# Fitting a nanobody to a ribonuclease P protein

A histidine on a β-strand marks this site, with a nanobody loop lying against it and a helix nearby. It belongs to the target, the ribonuclease P protein component from Desulfobacterales.

Target sequence: MMHPGGERIQKRDKLLKRSKFLYLARYGHSVHNRYFVVAYCSNRFGRPRLGVTVTRKIGGAVVRNRLKRIVREYFRRHRHQIGESRDINVIAKKAAANVSTGQAFAALEYLFGKIREHTD

Starting nanobody: EVQLVESGGGLVQAGGSLRLSCAASGFTIDDSFMYWYRQAPGKEREWVAAIFLDDIIDYADSVKGRFTISRDNSKNTVYLQMNSLKPEDTAVYYCNVKDFSGSPYARNYWGQGTQVTVSS

Structure prediction before any mutation:
């Protein structure tokens, strides 16, 4: 798949630990809309890091992998706009099961805009 | 209009079991993060368990292996099954929710609590 914008998502750009996801869900800030909940907090790494959570209640593996790809592509294209030093977990809601790429990008743009407005 | 009502507390001998319920009204728990906290007299409120979406559950170390959080979306209710109870589990137990059904920011609601007393 050809993508003219953005850098590849690297391992250092990913939230790899379940404990950090759970910390975000418990202690972090949250914003949401119809399709997603985004949980976030400050980090010490000088760059945003992304986690993506899509549970089995959303759909089968094809649906879940499609949603993960959409969210990761949005992050890759727009990471410079998210703000420095944030850990972010994007959690798909049930309504996202059949979301179009365009609708998903619009929903993510709105939510990440809210994150940019919020200062710790 | 949002209400959380805890029930199922009581007096029980050490080693016994209780099942707490938290009935929610004014929103559906499908897209909510649900938590149990407890507070013993003279102590700070402490986190006990959390359930986020059907697949994501976490426990405080002090209760892991003894307590089980679950939910029944058809009854709009979250449960805490407490087994192998100890006197140090004596506390008022509170249900807490982050509700993602309204505005773009989560709303945080607390129940009134239910007393659990474990005698030795």
């Amino acid at each position: 798949m050809m993508h003219p914008g953005g850098e590849r998502i690297q391992k250092r750009d990913k939230l790899l630990k379940r404990s950090k996801f759970l910390y975000l869900a418990r202690y972090g800030h949250s914003v949401h809309n119809r399709y997603f909940v985004v949980a976030y907090c400050s980090n010490r790494f000088g760059r945003p890091r992304l986690g993506v959570t899509v549970t089995r209640k959303i759909g089968g593996a094809v649906v879940r992998n499609r949603l993960k790809r959409i969210v990761r592509e949005y992050f890759r294209r727009h990471r410079h706009q998210i703000g420095e030093s944030r850990d972010i977990n994007v959690i798909a809601k049930k309504a996202a099961a059949n979301v179009s790429t365009g609708q998903a990008f619009a929903a993510l743009e709105y939510l990440f805009g809210k994150i940019r407005e919020h200062t710790d | 209009e949002v209400q959380l009502v805890e029930s199922g507390g009581g007096l029980v001998q050490a080693g016994g079991s209780l099942r707490l319920s938290c009935a929610a009204s004014g929103f559906t728990i499908d897209d909510s993060f649900m938590y149990w906290y407890r507070q013993a007299p003279g102590k700070e409120r402490e986190w006990v368990a959390a359930i986020f979406l059907d697949d994501i559950i976490d426990y405080a170390d002090s209760v892991k292996g003894r307590f089980t959080i679950s939910r029944d979306n058809s009854k709009n209710t979250v449960y805490l099954q407490m087994n192998s109870l100890k006197p140090e589990d004596t506390a008022v137990y509170y249900c807490n929710v982050k509700d993602f059904s309204g505005s773009p920011y989560a709303r945080n609601y607390w129940g009134q609590g239910t007393q659990v007393t474990v005698s030795s």

In the starting complex, the binder's third recognition loop, CDR3, meets that histidine, target H32. CDR1 and CDR2 cover the target helix bearing F21, L22, A25 and R26, and reach across to target T55 and K57. Numbering is sequential along each chain and follows no antibody scheme.

Every structure and outcome here is a prediction, untested by experiment. Each mutant is made from, and compared with, the working design, meaning the best design so far.

## 1. D30G/P104N

Binder D30 hydrogen-bonds through its backbone to target K57, while binder P104 pairs backbones with target H32 and rests on Y110. Our model estimates that D30G/P104N diminishes binding, so the pair is dropped.

N104 keeps its predecessor's contacts and adds hydrogen bonds to both partners. G30, however, has no steady partner, and binder D31 and I56 let go of target K93 and F21. A looser CDR1 may outweigh the gains, although neither change is tried alone.

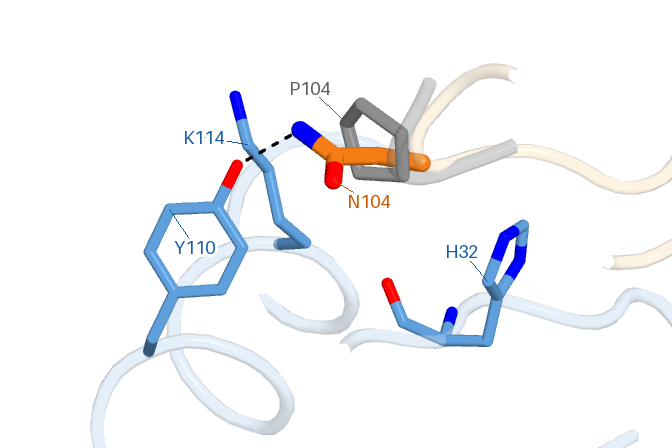
P104N beside target H32, Y110 and K114, with the old side chain gray, the new one orange and target residues blue. Throughout, dashed lines are the polar contacts of just the one model drawn; the description keeps to bonds found in a majority of the models.

## 2. Y35F/L53M

Binder Y35 hydrogen-bonds to the backbone of target A25 and leans on R26; binder L53 touches target T55, K57 and I91. In the Y35F/L53M mutant, predicted recognition of the target is about the same, and the working design stands.

F35 lacks the hydroxyl but lies against both A25 and R26, while M53 keeps only I91. This suggests that the tyrosine's hydrogen bond is dispensable when a ring remains.

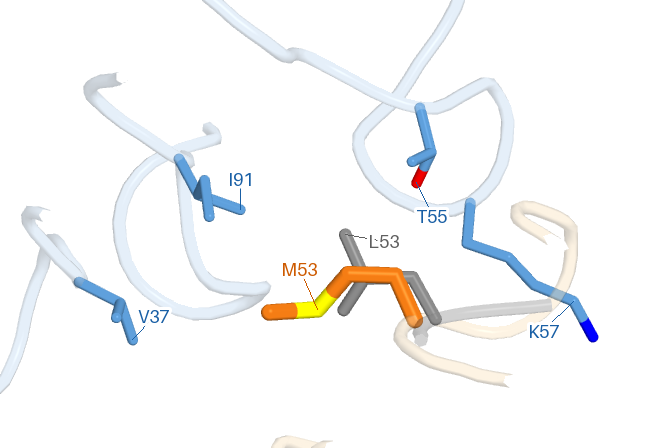
L53M among target V37, T55, K57 and I91.

## 3. D30Y/D58Q

Two binder aspartates are replaced: D30, whose backbone bonds to target K57, and D58 in CDR2, which touches target L22. D30Y/D58Q is predicted to be a step back from the working design and is set aside.

The mutant cannot be placed reliably, so contacts offer no explanation. Removing two negative charges may be costly on a surface rich in lysine and arginine.

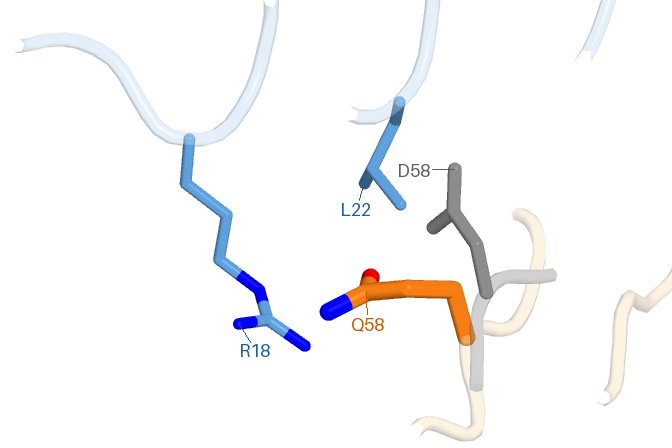
D58Q near target R18 and L22.

## 4. F33I/I57D

Binder F33, in CDR1, covers target A25 and I91, and the backbone of binder I57, in CDR2, bonds to target R18. F33I/I57D renders the modelled binder far less sticky toward the target and is discarded.

No trustworthy arrangement emerges. Isoleucine may cover the nonpolar patch less well than a flat ring, or aspartate may unsettle CDR2.

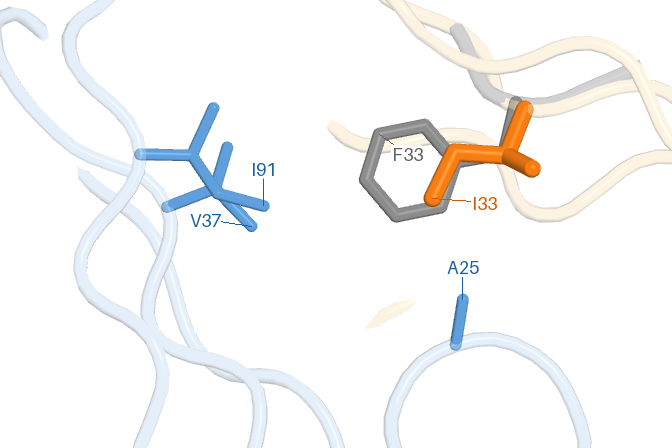
F33I with target A25, V37 and I91.

## 5. D55W/K98Y

Binder D55, in CDR2, touches target T55 and R56 and bonds to the R56 backbone. Binder K98, in CDR3, bonds to the backbone of target A25. Were the binder to take on D55W/K98Y, the expected result would be a large loss of binding, so neither change is kept.

The new geometry is uncertain. Both changes put bulky aromatics where charged groups meet target backbone, which could crowd the interface.

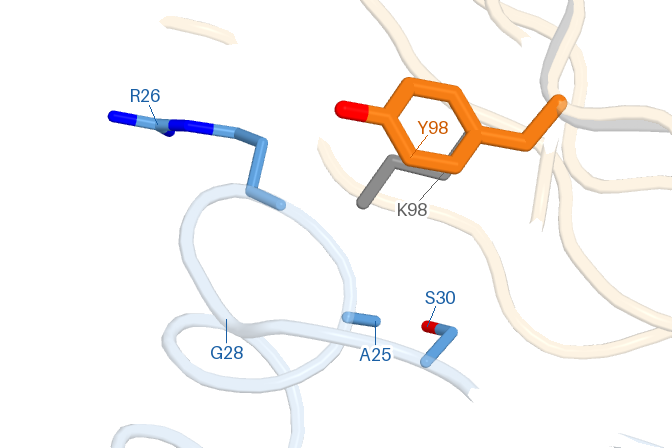
K98Y, laid onto the earlier design's pose, near target A25, R26, G28 and S30.

## 6. S103A/A106L

In CDR3, binder S103 bonds through its backbone to target H32, and binder A106 only grazes target S30 and H32. The model estimates that S103A/A106L weakens binding, and the working design is unchanged.

The binder's placement is unresolved. Leucine might be too large so close to the strand, or serine might help shape the loop.

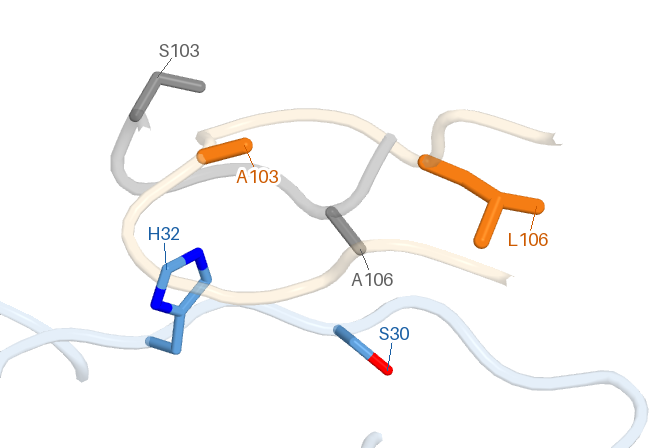
A106L and S103A, overlaid on the earlier design's pose, beside target S30 and H32.

## 7. D55R/F100Q

Binder D55 lies against target T55 and R56. Binder F100 nestles among target S30, H32 and V37, with its backbone bonded to H32 and K93. In the D55R/F100Q mutant, computed recognition is far poorer, and the pair is rejected.

There is no dependable structure to inspect. Glutamine gives up a broad nonpolar surface, and arginine brings positive charge toward target R56 and K57; either could account for the drop.

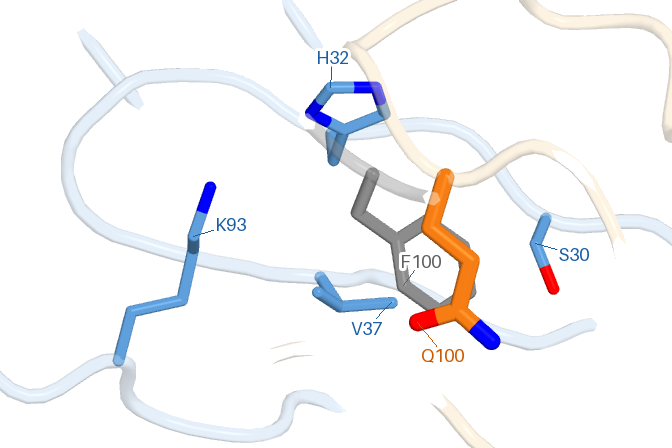
F100Q, set on the earlier design's pose, among target S30, H32, V37 and K93.

## 8. I56S/K98Y

Binder I56, in CDR2, sits against target F21 and T55, while binder K98 bonds to the target A25 backbone. I56S/K98Y comes out as a large predicted regression and goes no further.

The new contacts cannot be assigned. Serine probably offers F21 too little nonpolar surface, but K98Y is now shared by two steep declines and is also suspect.

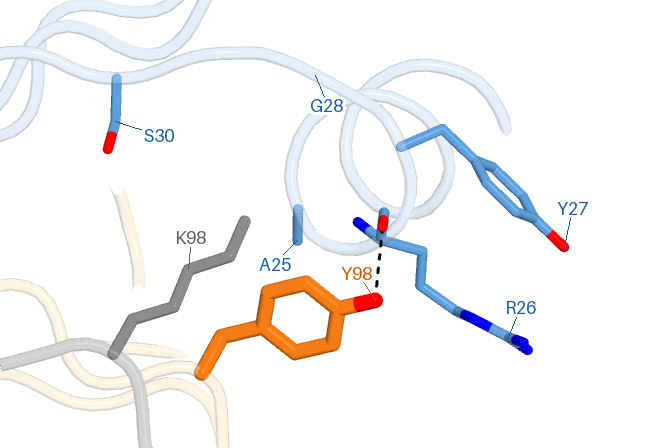
K98Y alongside target A25, R26, Y27, G28 and S30.

## 9. F100Y/S101Y

Binder F100 rests on target S30, H32 and V37, and its neighbor S101 just brushes H32. F100Y/S101Y makes the binder less sticky in the prediction, so both original residues stay.

The model settles on no clear pose. A hydroxyl at position 100 may be awkward near the nonpolar V37, or a second ring may crowd the loop.

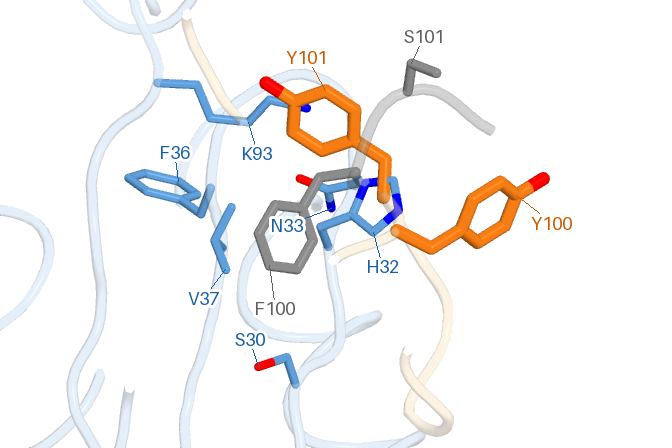
F100Y and S101Y, laid onto the earlier design's pose, with target S30, H32, N33, F36, V37 and K93.

## 10. F52Y/K98N

Binder F52, in CDR2, lies over target L22 and A25, and binder K98 reaches the A25 backbone. Were the binder to adopt F52Y/K98N, binding would be expected to fall, so the pair is left behind.

Y52 keeps both helix contacts, whereas N98 hardly reaches A25. The lost hydrogen bond points to the shorter, uncharged asparagine as the likelier cause, though this pair cannot prove it.

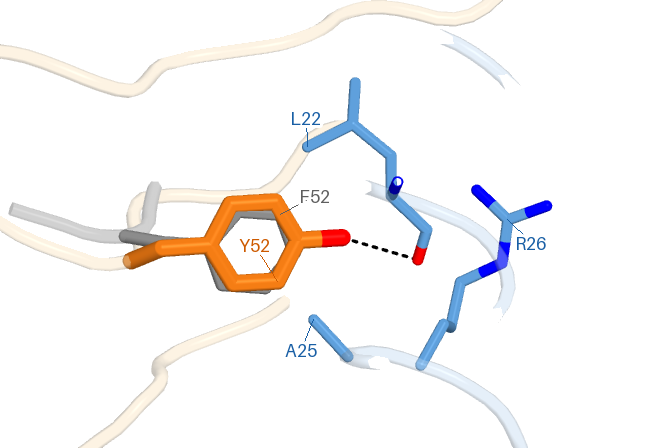
F52Y beside target L22, A25 and R26.

## 11. L53T/K98Y

Binder L53 contacts target T55, K57 and I91, and binder K98 still bonds to target A25. Our model estimates that L53T/K98Y sharply diminishes binding, leaving the starting nanobody as the working design.

The complex is too uncertain to read. K98Y has now fared very badly with three different companions, which suggests that a rigid ring cannot stand in for lysine's flexible chain and charged tip.

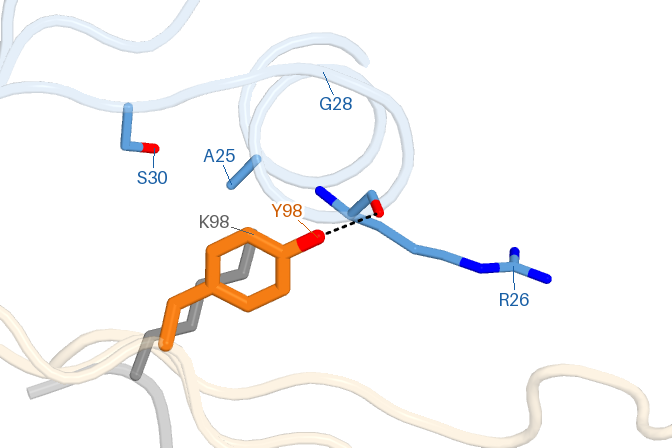
K98Y near target A25, R26, G28 and S30.

## 12. Y35T/Y105K

Binder Y35 engages target A25 and R26, and binder Y105, in CDR3, leans on target V31. In the Y35T/Y105K mutant, predicted recognition is much poorer, and neither change is retained.

No reliable pose is available. Stripping rings from two loops plausibly costs packing on both helix and strand, and the new lysine may be repelled by target K114.

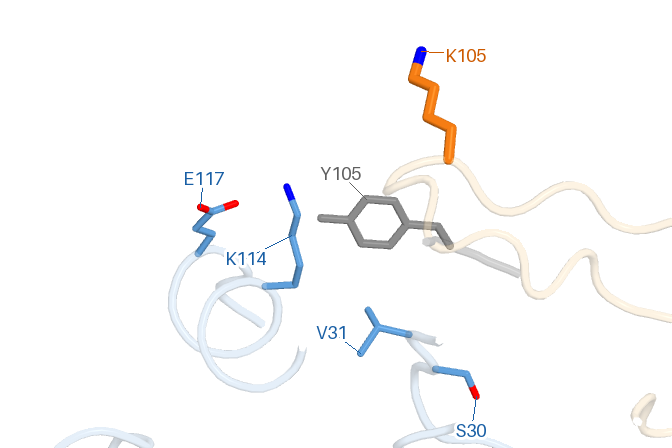
Y105K, overlaid on the earlier design's pose, with target S30, V31, K114 and E117.

## 13. Y35W/P104G

Binder Y35 bonds to target A25 and lies along R26; binder P104 pairs backbones with target H32 and touches Y110. Y35W/P104G is a predicted improvement and becomes the working design.

W35 stays on R26 without the A25 bond. G104 keeps the H32 pairing and adds a backbone hydrogen bond to Y110. Nearby, binder G102 takes over from S103 in bonding to H32, S103 meets target N33, and binder Y105 bonds to the backbone of target K114.

Proline restricts the backbone and lacks an amide hydrogen, so glycine may let CDR3 settle more closely. The broader ring of tryptophan may contribute too.

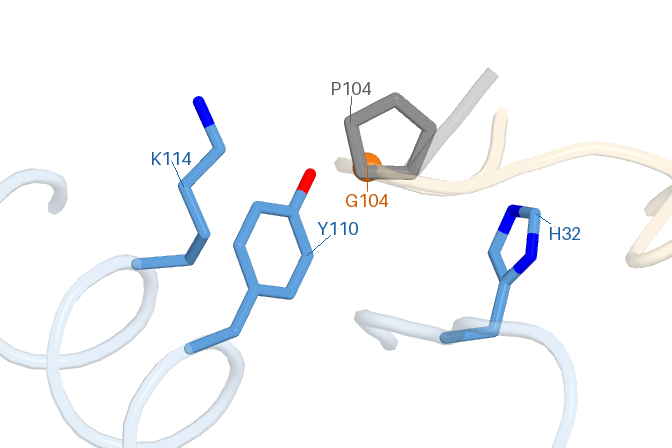
P104G beside target H32, Y110 and K114.

## 14. F52P/D54S

In the new working design, binder F52 covers target F21, L22 and A25, and binder D54 touches target K57. F52P/D54S leaves the modelled binder less sticky and is not carried forward.

P52 only skims L22 and A25, while S54 trades K57 for faint contact with target T53 and T55. CDR3 also loses its hydrogen bonds to target Y110 and K114. Losing the ring or the charge in CDR2 may therefore shift how the whole binder sits.

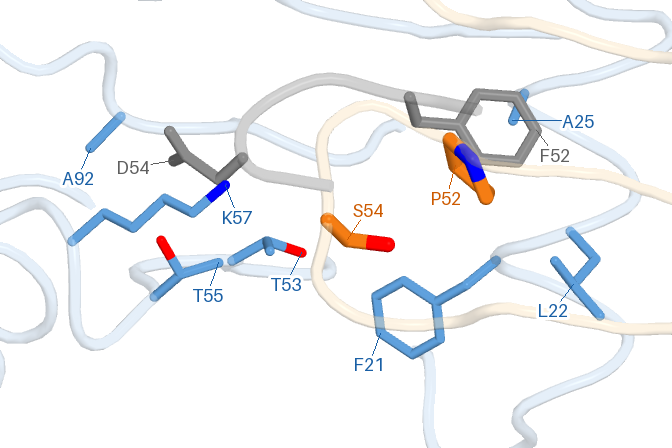
F52P and D54S with target F21, L22, A25, T53, T55 and K57.

## 15. W35S/S103Y

Binder W35 rests on target R26, and binder S103 touches target N33 and Y110. Were the binder to take on W35S/S103Y, the predicted result would be weaker binding, so the working design holds.

Y103 keeps the same partners. S35 makes no lasting contact, and binder F52 comes away from target L22 and A25. A ring at position 35 probably supports its neighbor's grip on the helix as well as its own.

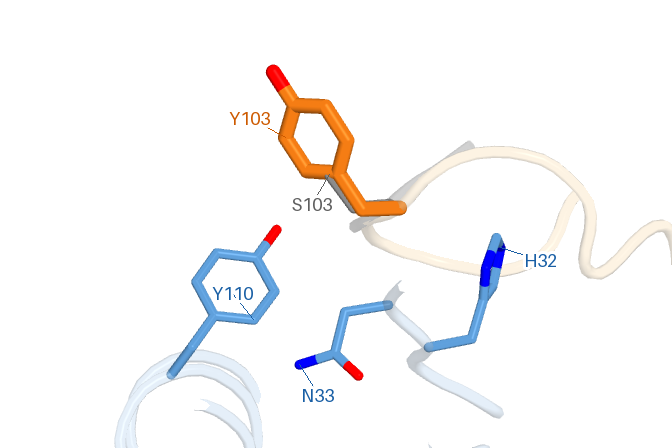
S103Y near target H32, N33 and Y110.

## 16. D31E/S103R

Binder D31, in CDR1, touches target K93, while binder S103 lies by target N33 and Y110. Our model estimates that D31E/S103R boosts binding, and both changes join the working design.

E31 keeps K93 and also reaches target K94, bonding to its backbone, while binder D30 gains a salt bridge to K94. R103 keeps serine's partners. Glutamate's extra carbon may bring CDR1 within reach of the lysine pair, though arginine's share cannot be separated out.

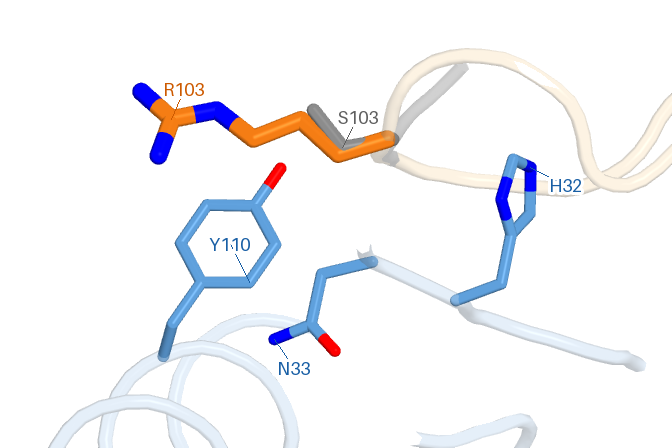
S103R near target H32, N33 and Y110.

## 17. F52Y/D99N

Binder F52 spans target F21, L22 and A25, and binder D99, in CDR3, scarcely meets target H32. In the F52Y/D99N mutant, predicted recognition is better, and the pair is kept.

Y52 holds L22 and A25 but not F21, and N99 remains marginal. A salt bridge forms between binder D55 and target K57 as the one between binder D30 and target K94 disappears. These contacts do not clearly explain the gain. Still, F52Y also appears in mutant 10, which strengthens the suspicion that K98N causes that decline.

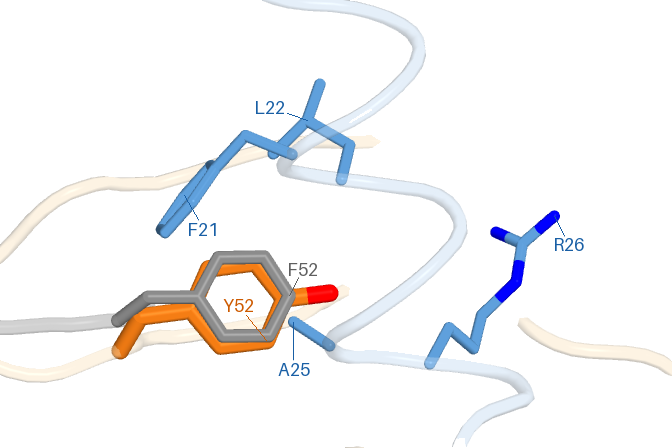
F52Y with target F21, L22, A25 and R26.

## What this target asks of a binder

The best design overall carries D31E/Y35W/F52Y/D99N/S103R/P104G. It is predicted to bind far better than the start, and its interface is modelled with confidence.

Final sequence: EVQLVESGGGLVQAGGSLRLSCAASGFTIDESFMWWYRQAPGKEREWVAAIYLDDIIDYADSVKGRFTISRDNSKNTVYLQMNSLKPEDTAVYYCNVKNFSGRGYARNYWGQGTQVTVSS

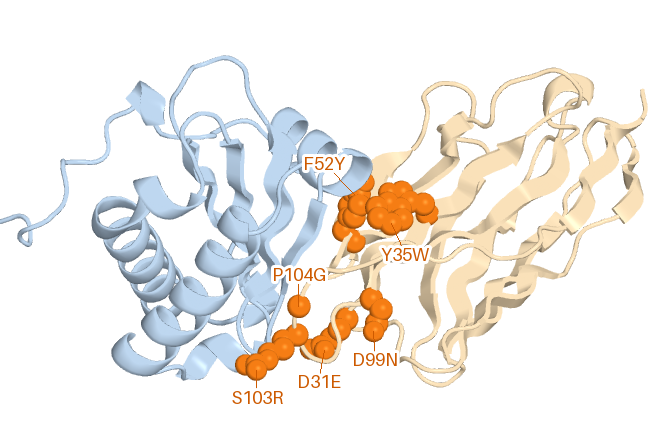
The whole final complex, with the target pale blue, the binder pale orange and side chains that differ from the start as orange spheres.

Because the changes come in pairs, preferences at single positions remain inferences. Along the target's H32 strand, the predictions favor a CDR3 that offers backbone hydrogen bonds, here from binder F100, G102, G104 and A106. They favor phenylalanine at 100, glycine at 104, and tyrosine at 105 against target V31, K114 and H118. Binder position 98 appears to need lysine, which in the final design bonds to target G28 and S30.

On the target helix, they favor aromatic rings: binder F33 on target A25, binder W35 on target R26, and phenylalanine or tyrosine at binder 52 over target L22 and A25. Nonpolar binder I56 covers target F21. Near the target's lysines they favor acids, with binder E31 pairing with target K93 and binder D55 with target K57.

The predictions argue against shrinking the rings at binder positions 33, 35, 52 and 100, replacing K98, crowding positions 101 and 106, or removing the acids that face this positively charged surface.